Side-chain swaps in a minibinder against a Rhodospirillales DUF3303 protein

The target was a DUF3303 domain-containing protein from Rhodospirillales.

Target sequence: MKNYIATHSFFSEKLKADCFEAIGSMSEGEIASSMTGERAICQMTWHDGGIGMEMVCWWKAESPDAIIDQLGDMNSFFTTESKELDQTIDFNAMRG

Starting binder: SPLSEEELIELFVAAALGDQDALGELGLSLYRQVRAKHGSRAAHDAWKSVFEEIMEAAEGSGPEEIRRIAEEVIREVLAQ

Folding the sequences together gives this model.
Amino acid sequence: MKNYIATHSFFSEKLKADCFEAIGSMSEGEIASSMTGERAICQMTWHDGGIGMEMVCWWKAESPDAIIDQLGDMNSFFTTESKELDQTIDFNAMRG
Amino acid sequence: SPLSEEELIELFVAAALGDQDALGELGLSLYRQVRAKHGSRAAHDAWKSVFEEIMEAAEGSGPEEIRRIAEEVIREVLAQ
Repeated sequence: MKNYIATHSFFSEKLKADCFEAIGSMSEGEIASSMTGERAICQMTWHDGGIGMEMVCWWKAESPDAIIDQLGDMNSFFTTESKELDQTIDFNAMRG
Repeated sequence: SPLSEEELIELFVAAALGDQDALGELGLSLYRQVRAKHGSRAAHDAWKSVFEEIMEAAEGSGPEEIRRIAEEVIREVLAQ
């Protein structure tokens, strides 16, 4: 598995609202399961509470296509562009 | 059940005229239909392309021209 930063860009304000409503109707377990697969596992998602048109995610995945596969129907709400990052500096691990 | 070509064309037209529910229904149905035939990457790229065509049509076209664009775009996507 490789590390990716994925940027999700919503198509519209309405589709953004629909996406957050869909997520808000799910349990924590359902959300985690939808973001966990054999080929792509979302580690973290950062968003601004719905103010902007983007969400940023850290994925461990086999490829950008694996991320798209894992997102499933979520791909109707936003586009996804992924960048592989092959080097990591973990300042929290350095702090101990 | 998948939406027909005519239903997808009608959703495109409605979406280009500002109907946000039509935009969402089109996106989900088109994404799923292309995914079933060509996989998730192709579906993602096709829906993005169709969305861009909707926005362009909405900017400068009347309803009859929007329908001609919708027919061309939807038929091309489904013929892939």

All structures and binding effects described here were computed, and none was measured.

1. F51H was predicted to improve binding by a large margin. Phe51, on the binder's third helix, had rested against Phe11 in a target loop. Histidine kept that contact and added a hydrogen bond to the Phe11 backbone. A ring with polar nitrogens plausibly suits a spot where the target offers both an aromatic side chain and accessible backbone. This candidate became the parent sequence.

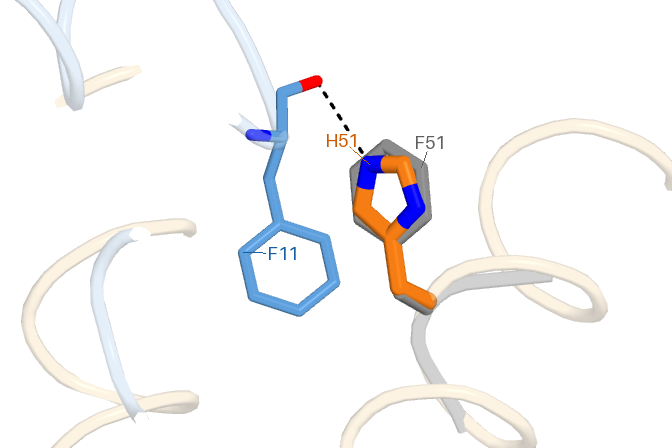
F51H beside target Phe11, with the old side chain in gray, the new one in orange and target residues in blue. In every panel, a dashed line is a polar contact in that particular model; the text follows the consensus of the predictions, so the two can differ.

2. Y31P + R35K scored far below the parent sequence. On the binder's second helix, Tyr31 had lain against target Gly72 and Asn75 and hydrogen-bonded to both, while Arg35 had formed a salt bridge with target Asp73. Proline made no lasting contact, and lysine only grazed Gly72. The binder also lost links to target Ser12 and Lys14, among others, though its Lys48 now reached target Phe11. Proline may have distorted the helix, but the two swaps were not separated.

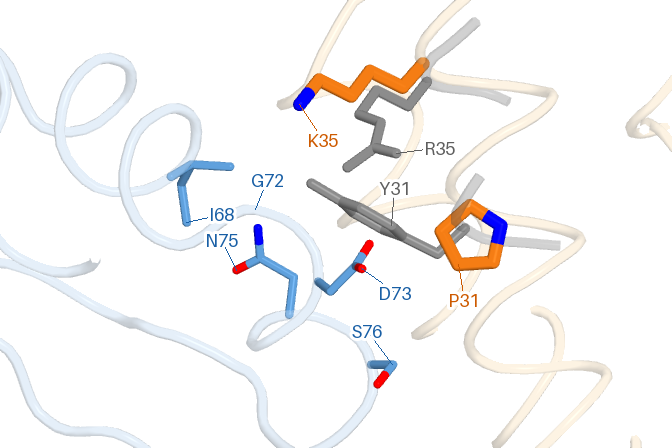
Y31P + R35K with target Ile68, Gly72, Asp73, Asn75 and Ser76.

3. L17R + S40G was computed to be favorable. Position 17, on the binder's first helix, had no stable target contact with either residue. Ser40, at the start of the third helix, had touched target Ile68 and Asp69 and hydrogen-bonded to the latter, whereas glycine only brushed them. These contacts did not explain the gain, and neither swap could take sole credit. Both joined His51 in the parent sequence.

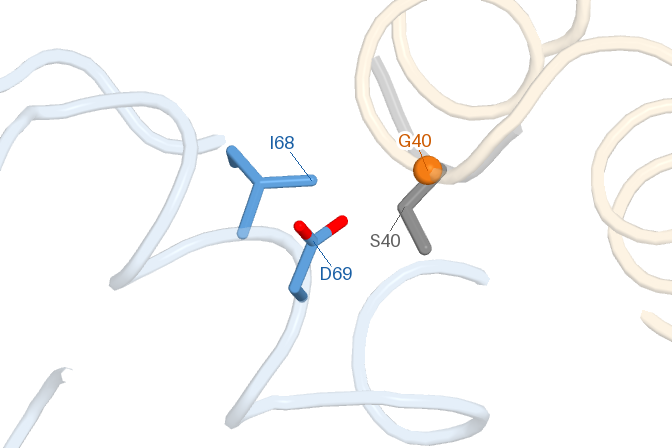
S40G next to target Ile68 and Asp69.

4. E6S + S49D scored level with the parent sequence. The pair removed a negative charge from the binder's first helix and added one to the third. Neither position engaged the target before or after, and the swaps were not kept.

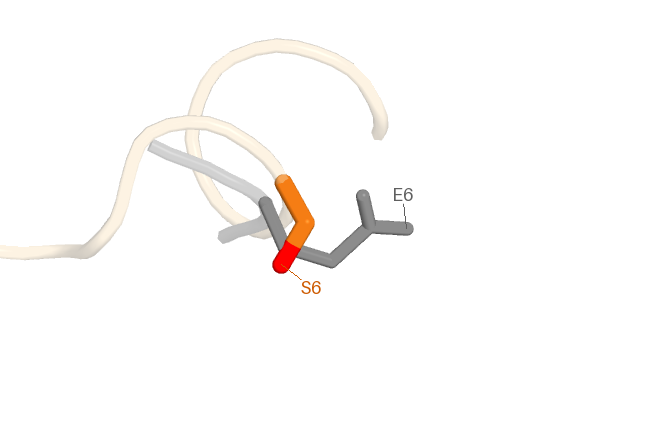
E6S, with no target residue near enough to draw.

5. Q33E left predicted binding essentially unchanged. Binder position 33 lies on the second helix, but neither glutamine nor glutamate held a contact with the target, so the new charge presumably had little to act on. Gln33 stayed.

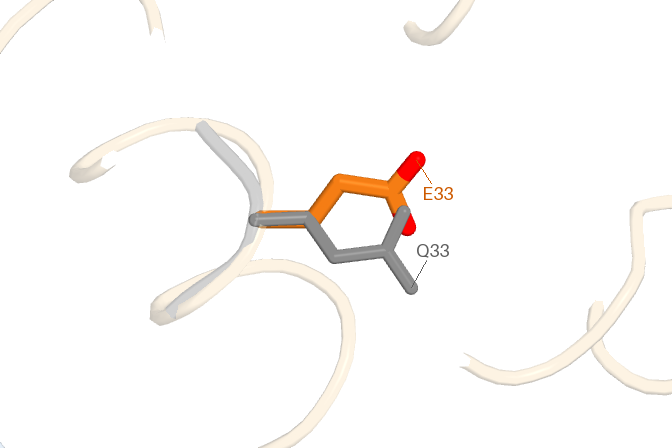
Q33E, with no target residue close enough to show.

6. R41A + K48S was predicted to impair binding severely. Both are third-helix positions, where Arg41 had formed a salt bridge with target Asp65, and Lys48 had paired with target Glu81 while lying across Thr79. Alanine made only glancing contacts, and serine offered a hydrogen bond to Thr79. That apparently could not replace two long, positive side chains facing acidic partners, though the cost of each swap remained unknown.

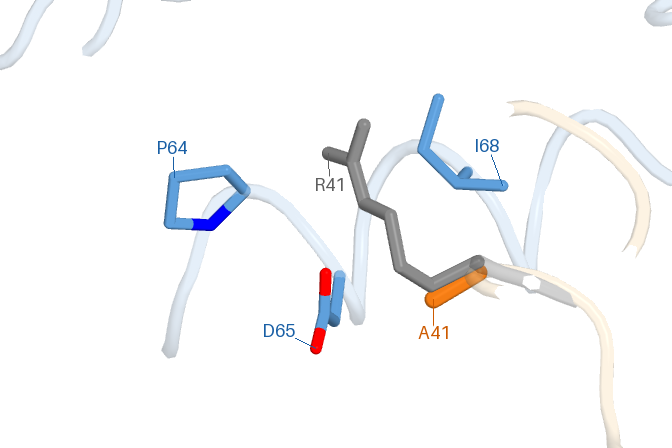
R41A facing target Pro64, Asp65 and Ile68.

7. S49D + E53K was computed to be neutral. Both positions sit on the binder's third helix without any steady hold on the target, which may be why adding one charge and reversing another mattered so little. The parent sequence was retained.

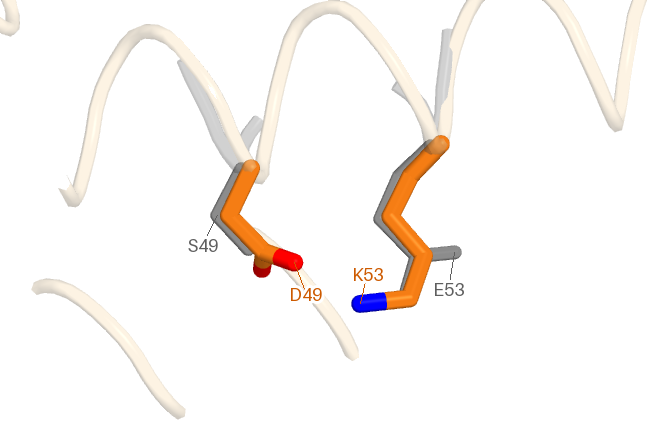
S49D + E53K, with no target residue within drawing range.

8. R41F + H51N scored far below the parent sequence. Binder Arg41 had paired with target Asp65, and His51 had rested on target Phe11. This candidate had no reliably placed complex, so new contacts could not be read. Phenylalanine cannot form a salt bridge and asparagine has no ring to lay against Phe11; either loss could have contributed.

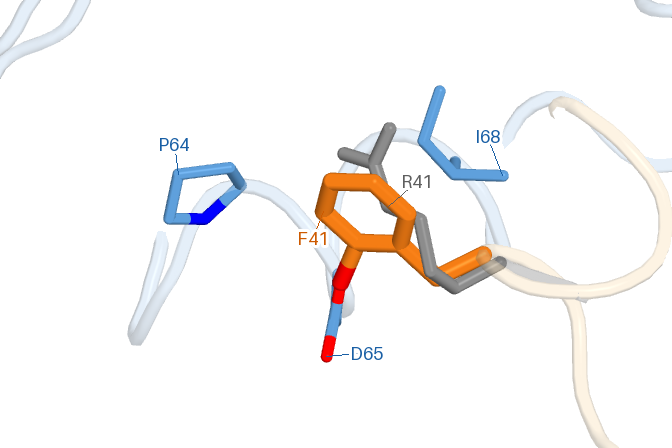
R41F near target Pro64, Asp65 and Ile68.

9. E53K + S61A made no appreciable difference to predicted binding. Position 53 on the binder's third helix and position 61 in the following loop both stayed out of regular contact with the target. Neither swap was adopted.

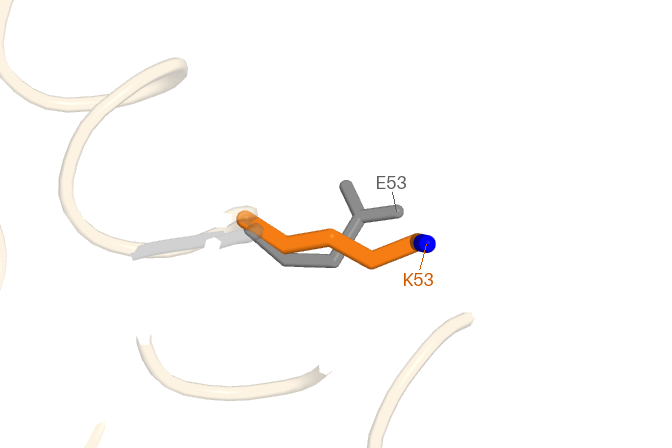
E53K, with no target residue near enough to appear.

10. With E6S + S61A, the candidate scored about the same as the parent sequence. Shortening the binder's first-helix glutamate and removing a loop hydroxyl neither made nor broke a steady target contact, and the parent sequence stood.

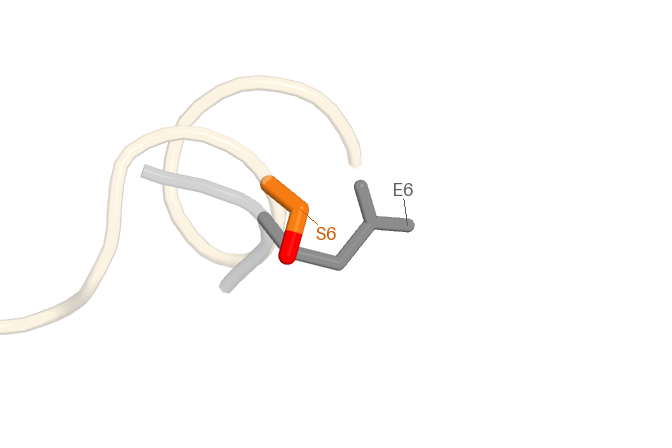
E6S, with no target residue close enough to include.

11. L23F was computed to be strongly unfavorable. Leu23, on the binder's second helix, had nestled against target Leu15, and phenylalanine touched the same residue. The contacts alone did not account for the drop. One inference is that this small hydrophobic spot depends on shape, and that a broad, rigid ring fits it less well than leucine.

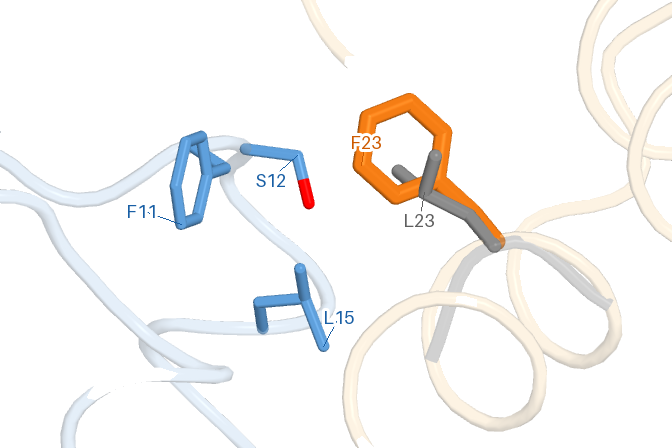
L23F among target Phe11, Ser12 and Leu15.

12. Q33E + E53K was predicted to leave binding about where it was. These charge changes on the binder's second and third helices formed no lasting target contacts, just as in earlier candidates, and were not carried forward.

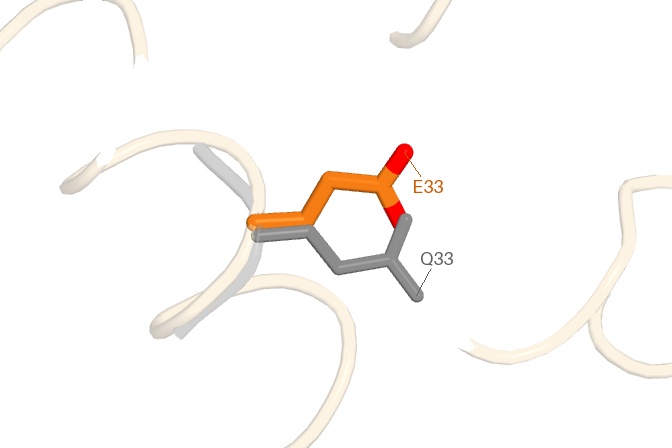
Q33E, with no target residue in drawing range.

13. G24V + R32Y was predicted to impair binding greatly. On the binder's second helix, Gly24 had just brushed target Leu15, and Arg32 had formed a salt bridge with target Asp73. The model could not place this candidate with confidence. Valine might have crowded the interface, and tyrosine lacks the charge to pair with aspartate, but both explanations remained tentative.

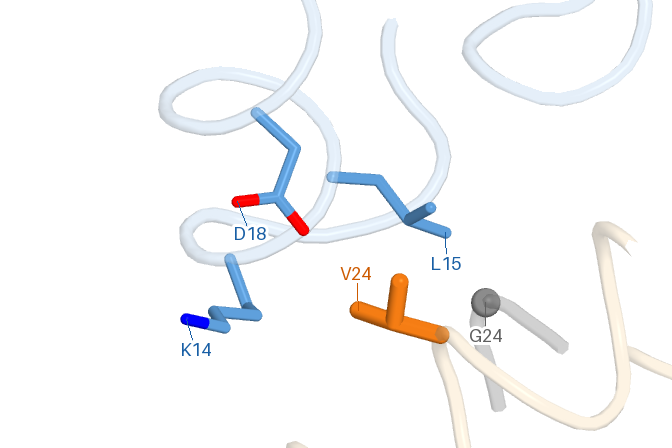
G24V near target Lys14, Leu15 and Asp18.

14. E6S + G39S scored above the parent sequence. Neither binder position had a steady target contact before or after, and binder Arg35 lost its salt bridge with target Asp73, so the contacts did not explain the gain. E6S had appeared in two neutral pairs, which hinted at Ser39, in the loop leading into the third helix, but G39S was never tested alone. Both swaps entered the parent sequence.

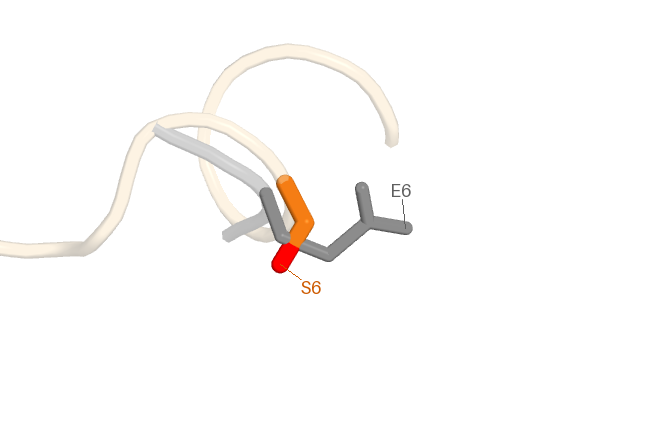
E6S, with no target residue near enough to display.

15. G40S + H51F, which restored two starting residues, was computed to be unfavorable. In the parent sequence, binder Gly40 hydrogen-bonded to target Asp69 through its backbone. Serine also bonded to Asp69 and added packing there and on target Ile68, and the binder's Arg35 salt bridge returned. Position 51 touched target Phe11 with either ring, although histidine no longer showed its earlier hydrogen bond. The contacts offered no clear cause, but the result agreed with the first candidate's preference for histidine.

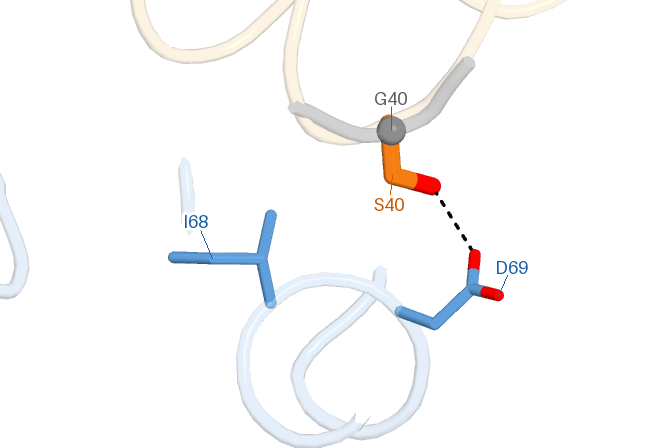
G40S beside target Ile68 and Asp69.

16. L28G scored far below the parent sequence. Leu28, on the binder's second helix, had covered target Asp73 and Ser76. Glycine scarcely reached Ser76, and binder Tyr31 also lost its contact with Asp73. Removing the side chain probably left a gap in the interface, and glycine may also have loosened the helix.

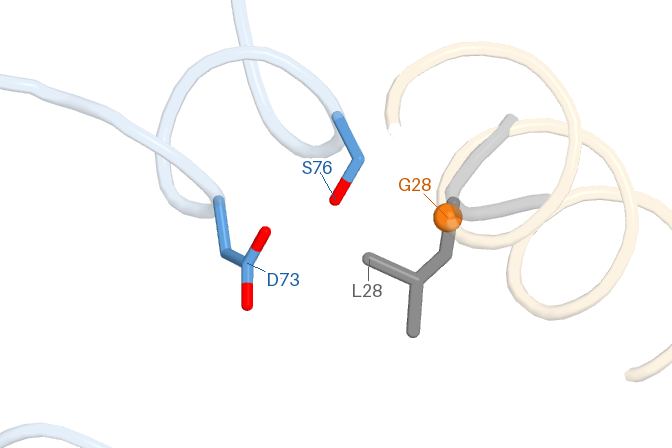
L28G opposite target Asp73 and Ser76.

17. L23I + R32L was computed to be highly unfavorable. Isoleucine, which branches closer to the backbone than leucine, only grazed target Leu15. Leucine at binder position 32 hardly touched target Asp73 and could not replace the salt bridge. Binder Gln20 also lost its hydrogen bond to target Ser12, and binder Tyr31 its contact with Asp73. Both swapped sites lost contact, so neither could be blamed alone.

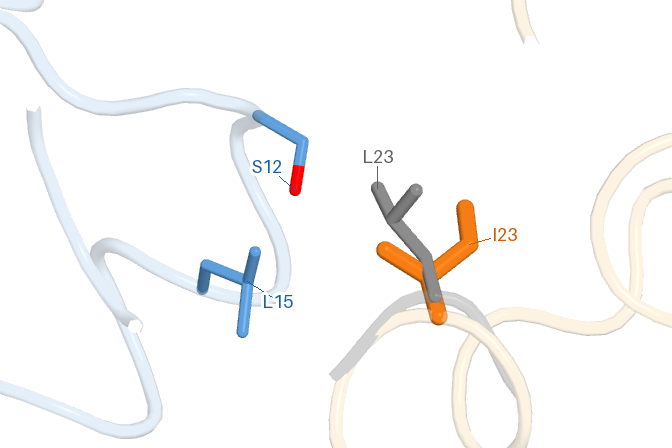
L23I next to target Ser12 and Leu15.

18. G24L was predicted to impair binding. Where binder Gly24 had merely brushed target Leu15, leucine pressed against target Leu15, Asp18 and Phe77. More contact did not help, perhaps because the second helix needs to sit close here, or because leucine shielded a charged aspartate from water. Crowding would also fit the earlier candidate containing Val24.

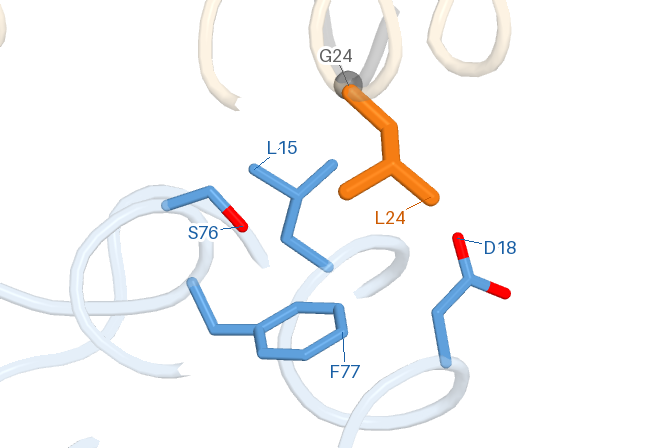
G24L among target Leu15, Asp18, Ser76 and Phe77.

19. L28N scored far below the parent sequence. Asparagine lost leucine's contact with target Asp73 and only skimmed Ser76, although binder Tyr31 regained a hydrogen bond to the backbone of target Gly72. Together with L28G, this suggested that the position needs nonpolar bulk, even though the target residues it covers are polar.

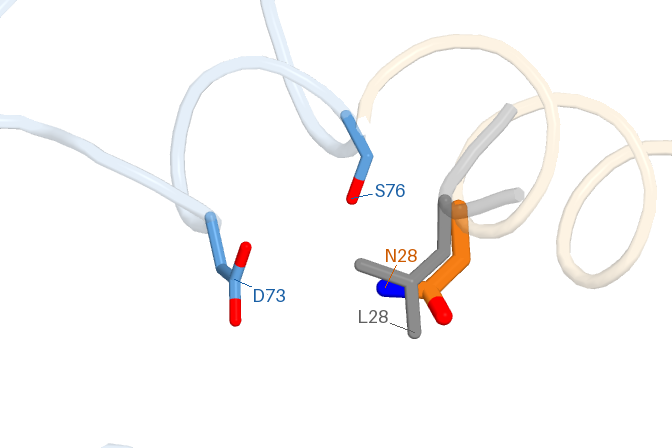
L28N facing target Asp73 and Ser76.

The best design overall was candidate 14, carrying E6S + L17R + G39S + S40G + F51H. It scored far above the starting binder, and its interface was predicted with confidence.

Final binder: SPLSESELIELFVAAARGDQDALGELGLSLYRQVRAKHSGRAAHDAWKSVHEEIMEAAEGSGPEEIRRIAEEVIREVLAQ

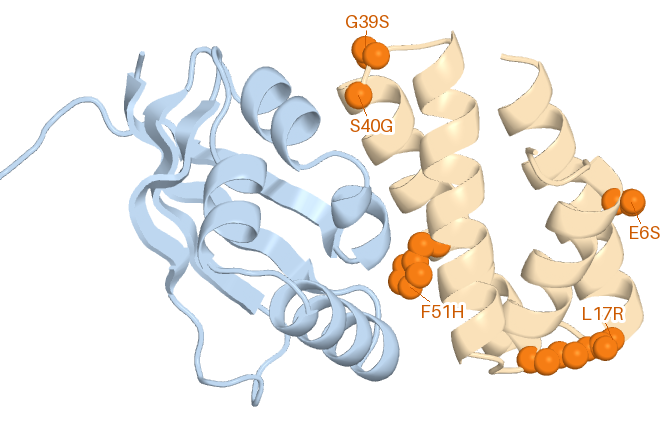
The whole final complex, with the target in pale blue, the binder in pale orange and the side chains that differ from the start as orange spheres.

Against this target, the predictions favored an interface carried by the binder's second and third helices. On the second, they favored leucine at 23 against target Leu15, glycine at 24, and leucine at 28 over target Asp73 and Ser76. On the third, they favored histidine at 51 against target Phe11, the only gain traced to a single swap. Ser39 and Gly40 were favored only as members of pairs.

The predictions also favored keeping binder Tyr31 against target Gly72, Asp73 and Asn75, and positive side chains opposite the target's acids: Arg32 for Asp73, Arg41 for Asp65 and Lys48 for Glu81. That evidence came from double swaps. Other binder residues contributed in the model but were never varied: Gln20 and Asp21 at target Ser12 and Lys14, His44 at target Ile68, Thr79 and Thr80, and Trp47 at target Phe11 and Ser76.

Charge changes away from the interface mostly had little predicted effect. The predictions argued against an aromatic ring at binder position 23, added bulk at 24, and glycine or a small polar residue at 28. Less directly, they disfavored proline at 31 and uncharged replacements at 32, 41 and 48.